Target, a DUF7673 domain-containing protein from Marinobacter: MAARLAAQRMFIETELPVIRQRGQAALFRLLPVALSDTGQSSVVARFLLGLYNGKRFPMDMTELRRLDRALLVDCLAVLEMDHQPEMEIHLYVENGGTLFEELADRFQ

Starting design, a 93-residue minibinder: YSEKEAIYLNIFLLGIESLEDDASEFLKNMNGLVSYLDRRFYTNLSSLKEVKEAIEKALKSKDEKERKKYIEKAAKILKKAIKKKAKKEEKKQ

Computed backbone of the complex, before any changes:
């Protein structure tokens, strides 16, 4: 009991901030990719839209196989951050709601 | 629209400034954003051309120092474009 609570506190104090920092940096790298018009851009866009609103934008997870490794690793970092989110994914950037709805319009 | 253009320019800058060692896959996919901005907004074509050229040089770079040099150049150009748009909006008031 006491050992489990101490380990949980250590995770929150040491690992979670790193997870959040890495996820936010990964999100910032992925956003301009998602806004581009390449084949991998559409996969990244659908992934981010899925985190934004999973009911409107269900994600076929096998699409992630199409990503180069660097893009995939950043998607996983964002997903790990979003596992215990501080806020909705679109709120990490100024005017994120407008941005994500613009992105949504491109994918109908 | 200059307001939406500023949003995209800031997102572009955030992405460029967040790049790390394995930036080439991101840079390849970010190049399309330049074309999108050019088609959508029809503004400041020389600045976007300079960003695109810097990205292409970063992609062709043989070592990390050269690549970082061109990434920093792209960031500097984007910062200038963002400041220029902000000044233009202030003058409209």
């Amino acid at each position: 009991m006491a050992a489990r609570l101490a380990a949980q506190r250590m995770f929150i104090e040491t690992e979670l901030p790193v997870i959040r920092q890495r996820g936010q940096a990964a999100l910032f790298r992925l956003l301009p990719v998602a806004l581009s018009d390449t084949g991998q851009s559409s996969v990244v866009a659908r992934f981010l839209l899925g985190l934004y609103n999973g009911k409107r934008f269900p994600m076929d997870m096998t699409e992630l196989r199409r990503l180069d490794r660097a893009l995939l690793v950043d998607c996983l970092a964002v997903l790990e951050m979003d596992h215990q989110p501080e806020m909705e994914i679109h709120l990490y950037v100024e005017n994120g709601g407008t941005l994500f709805e613009e992105l949504a319009d491109r994918f109908q | 629209y200059s307001e939406k253009e500023a949003i995209y320019l800031n997102i572009f800058l955030l992405g460029i400034e967040s790049l790390e060692d394995d930036a080439s896959e991101f840079l390849k996919n970010m190049n399309g954003l330049v074309s999108y901005l050019d088609r959508r907004f029809y503004t400041n074509l020389s600045s976007l051309k300079e960003v695109k050229e810097a990205i292409e040089k970063a992609l062709k770079s043989k070592d990390e120092k050269e690549r970082k040099k061109y990434i920093e150049k792209a960031a500097k150009i984007l910062k200038k474009a963002i400041k220029k748009k902000a000044k233009k909006e202030e003058k409209k008031q």

The site was mostly helical. Target F28, L31, P32, V33, L35 and L99 offered nonpolar surface, with R29, D37, D68, D74, E102 and R106 supplying charges. The binder faced it with its first two helices and the loop between them. All structures and outcomes described here were computed, and none was measured.

## Trial 1: S18A

Binder S18, in helix 1, made a backbone hydrogen bond with target R29. With S18A, predicted binding stayed about the same, and the starting design remained the current lead. Alanine kept the bond and touched target A25, suggesting that the serine hydroxyl was dispensable.

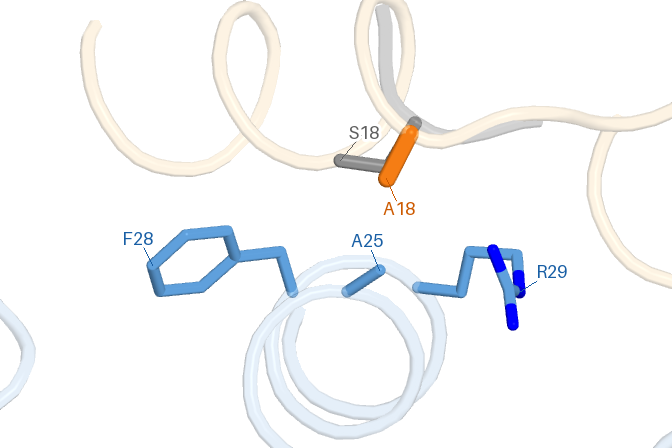
S18A near target A25, F28 and R29, with the old side chain gray, the new one orange and target residues blue. In every panel, a dashed line is a polar contact in that particular model; some don't hold up in repeat predictions, and the text doesn't count them.

## Trial 2: S18W

The same serine, beside target R29, became tryptophan. Upon this swap, the complex was predicted to form far less readily. No reliable pose emerged, but a position this close to the target probably lacked room for an indole ring.

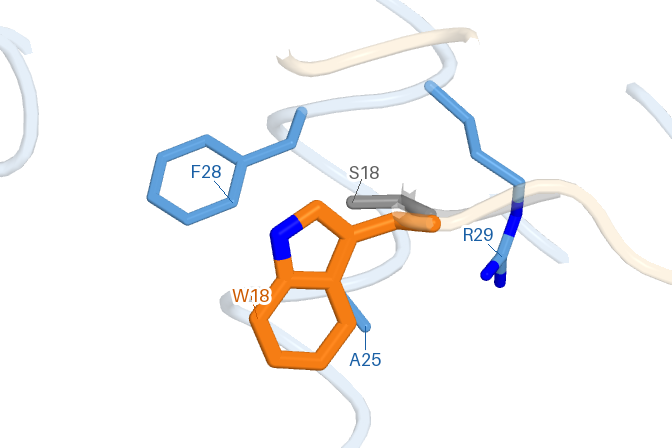
S18W with target A25, F28 and R29.

## Trial 3: G15Q

Binder G15, in helix 1, only grazed target F28, R29 and P32. The G15Q change sharply decreased predicted affinity and left the binding mode uncertain. Glycine's lack of a side chain may have been what let the helix lie close to the target.

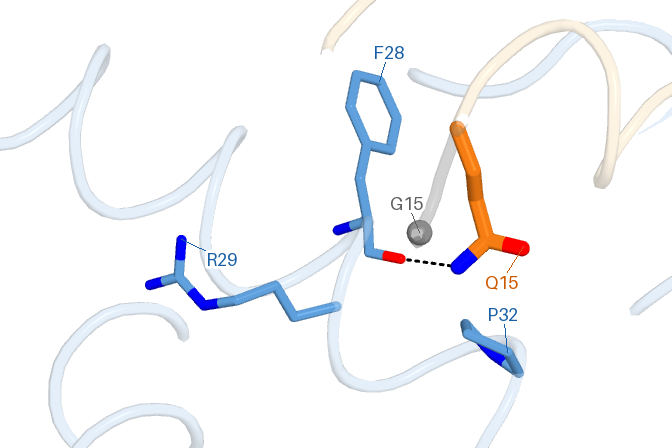
G15Q facing target F28, R29 and P32.

## Trial 4: N29I

Binder N29, in helix 2, touched target V33 and hydrogen-bonded to T38 and, through backbone, S36. Against the current lead, N29I was computed to be about equivalent and was not kept. Isoleucine retained only the V33 contact, so the bonds were apparently worth little, or nonpolar packing offset their loss.

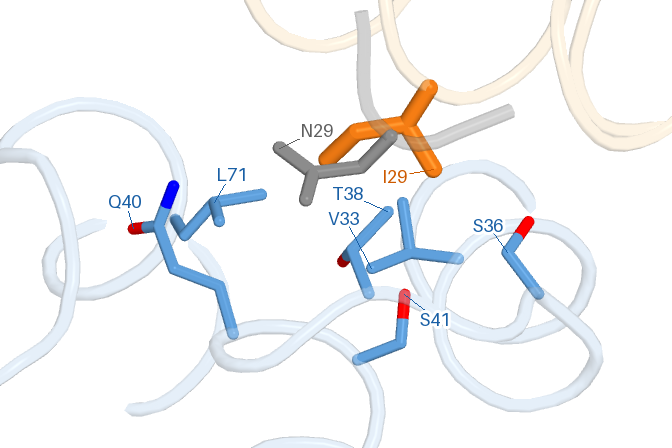
N29I among target V33, S36, T38, Q40, S41 and L71.

## Trial 5: E20R

Binder E20, in the loop, formed a salt bridge with target R29. Predicted binding fell steeply with E20R, and the variant could not be placed with confidence. The likely cause was the loss of an attractive charge pair, compounded by setting one arginine beside another.

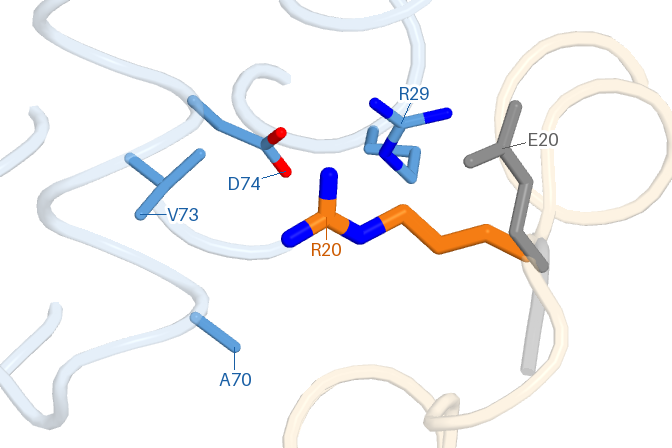
E20R with target R29, A70, V73 and D74.

## Trial 6: E20W + F26D + M30Y

Besides the E20 bridge to target R29, these swaps involved helix 2, where binder F26 rested on target R29, A70, L71 and D74, and M30 on P32. The modelled complex formed far less readily, with no dependable pose. Losing the bridge, putting aspartate near target D74 and enlarging residue 30 could each have contributed.

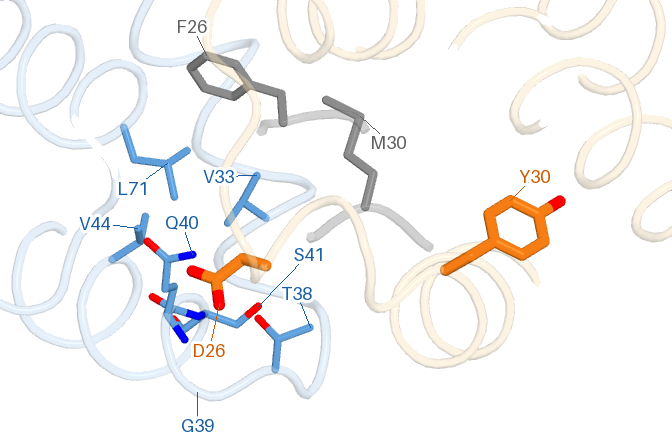
F26D + M30Y laid onto the earlier design's pose, near target V33, T38, Q40, S41 and L71.

## Trial 7: E20I + D22N + M30L

Binder E20 paired with target R29, D22 in the same loop brushed A70, and M30 lay against P32. Together the swaps greatly decreased predicted affinity, again leaving the pose unresolved. The missing salt bridge was a plausible cause, shared with trials 5 and 6, though the other swaps could not be excluded.

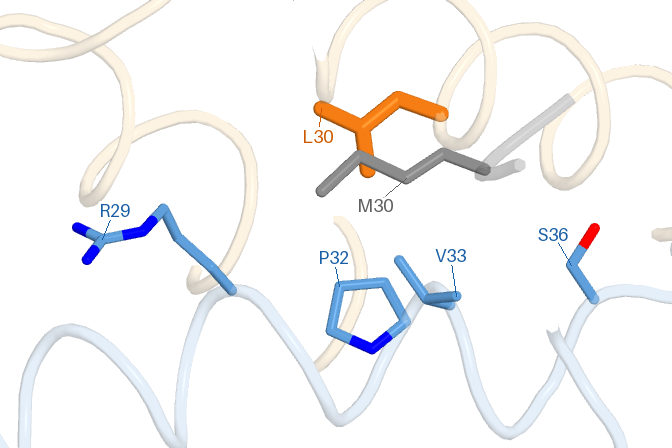
M30L with target R29, P32, V33 and S36.

## Trial 8: F26Y

The ring of binder F26 sat against target R29, A70, L71 and D74. Compared with the starting design, F26Y was predicted to bind better and became the current lead. Tyrosine kept those contacts, reached target L30 and V33, and hydrogen-bonded to D74. Its hydroxyl probably suited a nonpolar patch with an acid at its edge.

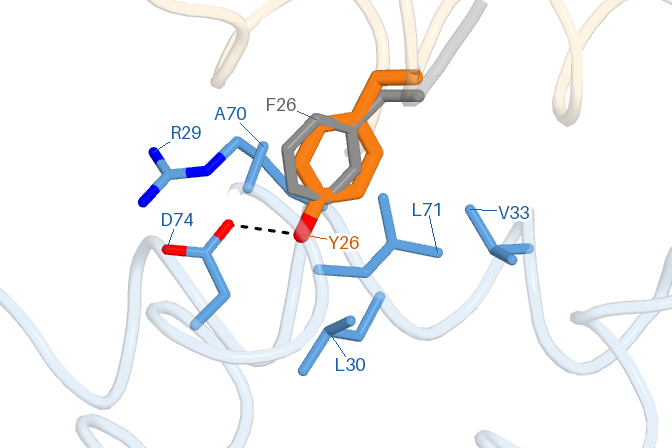
F26Y among target R29, L30, V33, A70, L71 and D74.

## Trial 9: S18A

Binder S18, with its backbone bond to target R29, was swapped for alanine in the F26Y background. Predicted binding held level, and serine stayed. The bond persisted, again suggesting that small size mattered more than the hydroxyl.

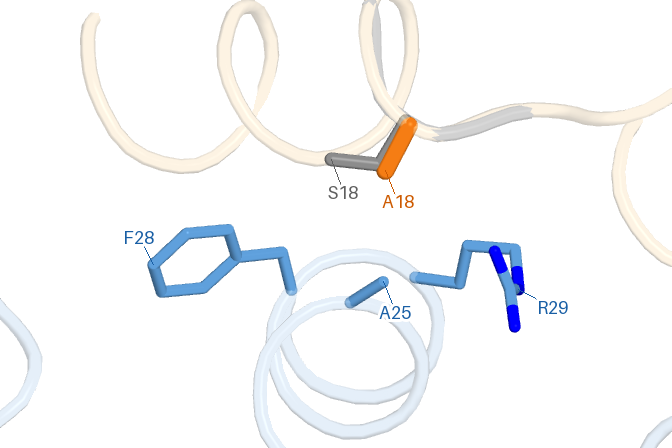
S18A beside target A25, F28 and R29.

## Trial 10: I11V

Binder I11, in helix 1, nestled among target L31, P32, L35, V93 and L99. Upon I11V, the complex was expected to form about as readily, and the current lead stood. Valine lost V93 but kept the rest, so the extra carbon of isoleucine seemed to add little.

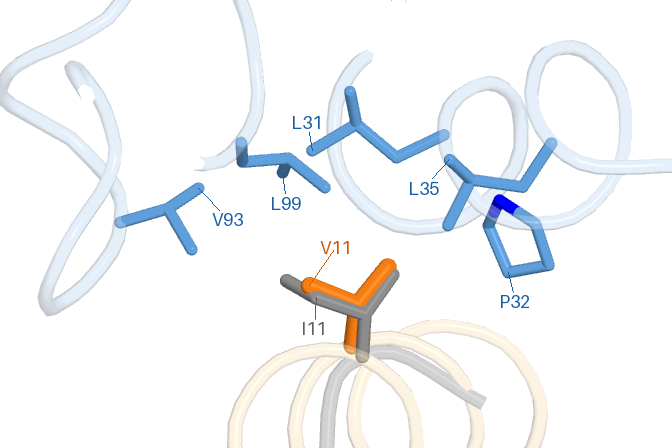
I11V with target L31, P32, L35, V93 and L99.

## Trial 11: I7Y + S18D + Y26F

Binder I7, in helix 1, touched target N95, T98 and L99, while S18 bonded to R29 and Y26 to D74. The combination severely decreased predicted affinity and gave no trustworthy pose. Y26F undid the earlier gain, while a ring at position 7 or a charge at the confined position 18 may have added to the cost.

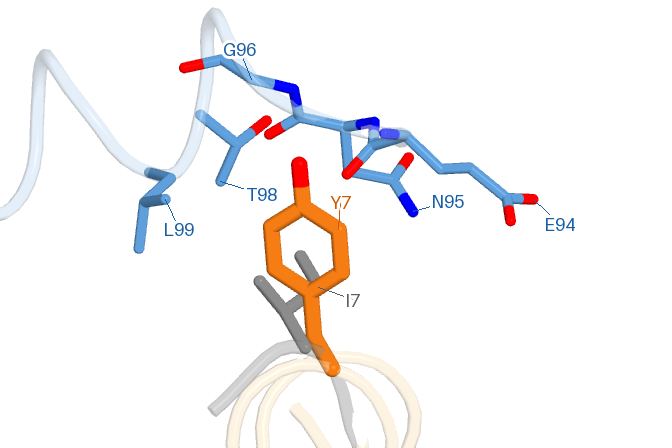
I7Y laid onto the earlier design's pose, near target E94, N95, G96, T98 and L99.

## Trial 12: E3Q

Binder E3, early in helix 1, had no persistent target contact. Relative to the current lead, E3Q improved predicted binding and was carried forward with F26Y. Glutamine made no lasting contact either, so the contacts did not explain the gain. Reduced long-range repulsion from the target's acidic residues was one possibility.

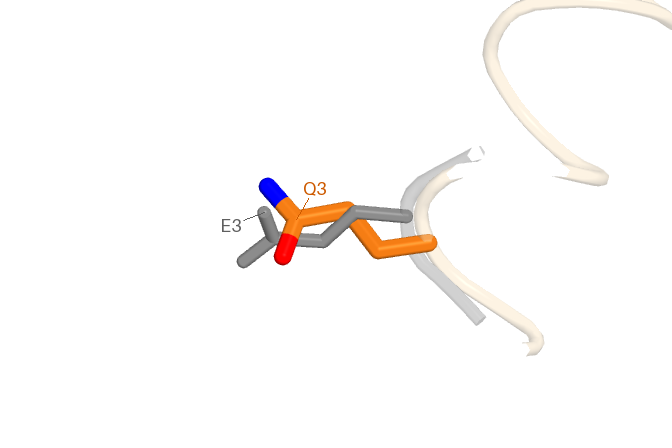
E3Q, with no target residue close enough to be drawn.

## Trial 13: I11V + G32A + L37I

Binder I11 occupied the target's nonpolar patch around L35. In helix 2, G32 skimmed target S36 and D37, and L37 had no regular contact. Predicted binding went up, and all three swaps entered the current lead.

V11 again lost target V93, A32 additionally grazed T38, I37 stayed out of contact, and binder Y26 lost target A70. These shifts offered no clear explanation. Alanine may have stabilized the helix, and I11V had been neutral alone, but no single swap could be credited.

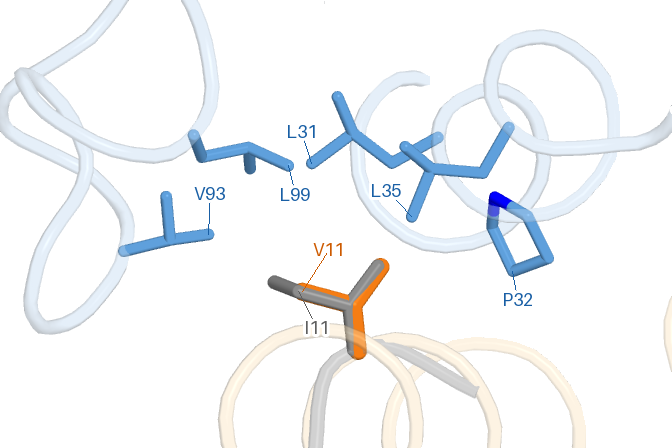
I11V against target L31, P32, L35, V93 and L99.

## Trial 14: K4I + I7V + Y8D

Along helix 1, binder K4 formed a salt bridge with target E102, and I7 touched N95, T98 and L99. Binder Y8 now lay on target L35 and E102 and hydrogen-bonded to E102 and R106. With these swaps, the complex was predicted to form far less readily.

I4 touched target E102 without the bridge, V7 lost T98, and D8 gave up the tyrosine's contacts while placing a negative charge near E102. Binder Y36 also lost its hydrogen bond to target R106. The collective loss of polar partners probably explained much of the drop.

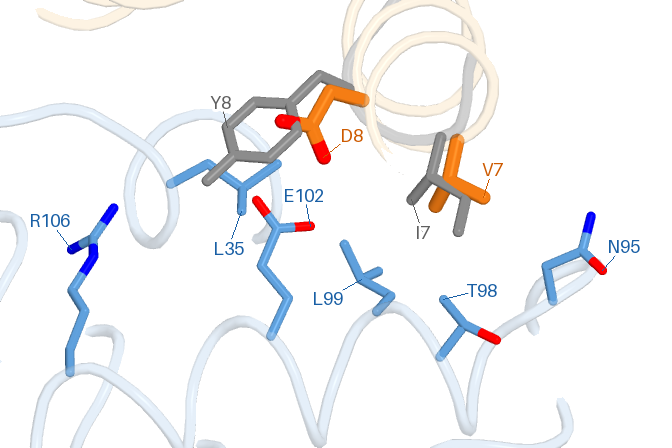
Y8D + I7V with target L35, N95, T98, L99, E102 and R106.

## Trial 15: I7F

Binder I7 spanned target N95, T98 and L99. The I7F change decreased predicted affinity. Phenylalanine kept N95 and T98 but lost L99, suggesting that a flat ring fitted this spot less well than the branched isoleucine.

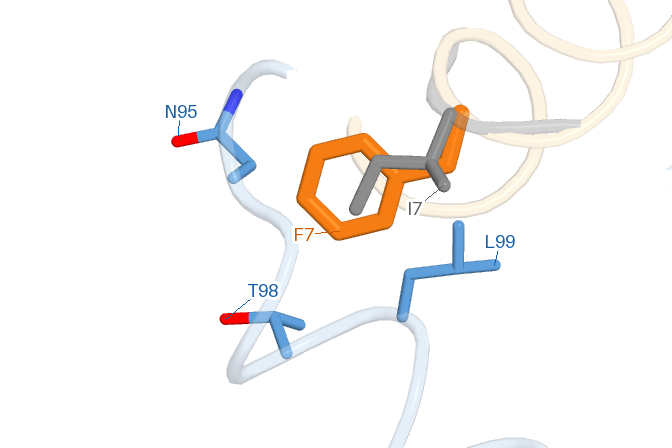
I7F with target N95, T98 and L99.

## Trial 16: Y8V + L19M + A32V

Binder Y8 linked target L35, E102 and R106, L19 in the loop leaned on R29, and A32 lightly touched S36, D37 and T38. Against the current lead, predicted binding was far worse.

V8 retained only target L35, and M19 scarcely reached R29. V32 pressed on target D37 and T38, while nearby contacts rearranged and binder L33 lost its backbone bond to target S36. Loss of the Y8 hydrogen bonds, as in trial 14, was a likely contributor but was not isolated.

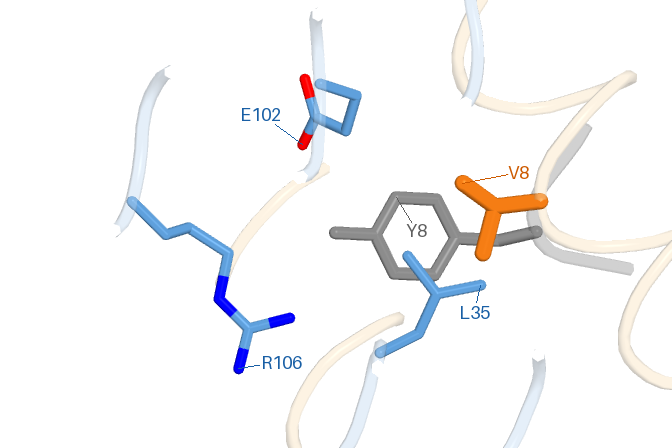
Y8V with target L35, E102 and R106.

## Final design

The best design overall came from trial 13 and carried E3Q + I11V + F26Y + G32A + L37I. It was predicted to bind far better than the start, with a confidently modelled interface.

Final sequence: YSQKEAIYLNVFLLGIESLEDDASEYLKNMNALVSYIDRRFYTNLSSLKEVKEAIEKALKSKDEKERKKYIEKAAKILKKAIKKKAKKEEKKQ

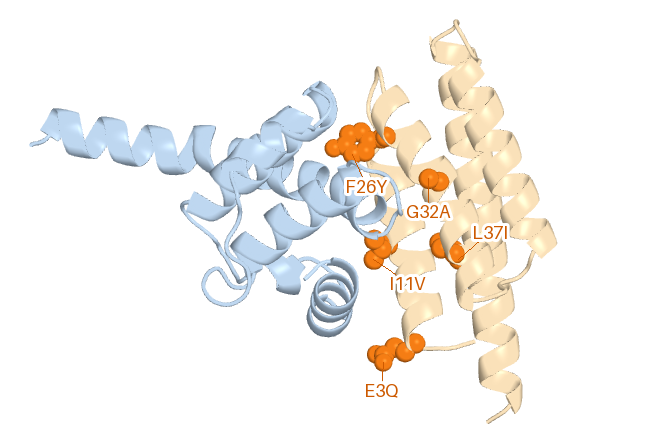
The final complex, with the target pale blue, the binder pale orange and side chains that differ from the start as orange spheres.

The predictions favored a nonpolar center bordered by matched polar groups. Valine or isoleucine at binder position 11 served the target patch around L31, P32, L35 and L99, and isoleucine was preferred to phenylalanine at 7. Binder L14, M30 and L33 covered target F28, P32 and L35, though none was varied alone. At 26, tyrosine was favored for combining ring packing with a hydrogen bond to target D74.

Around that center, the predictions favored an acid at binder position 20 for target R29. They also supported keeping K4 and Y8 opposite target E102, although these were changed only in combinations. Binder R39 and R40, never varied, paired with target D37 and E102. Small residues suited the close approaches, with glycine at binder position 15 and serine or alanine at 18, whereas 29 tolerated asparagine or isoleucine. The predictions argued against bulk at 15 or 18, a positive charge facing target R29 and, less certainly, new acids beside target D74 or E102.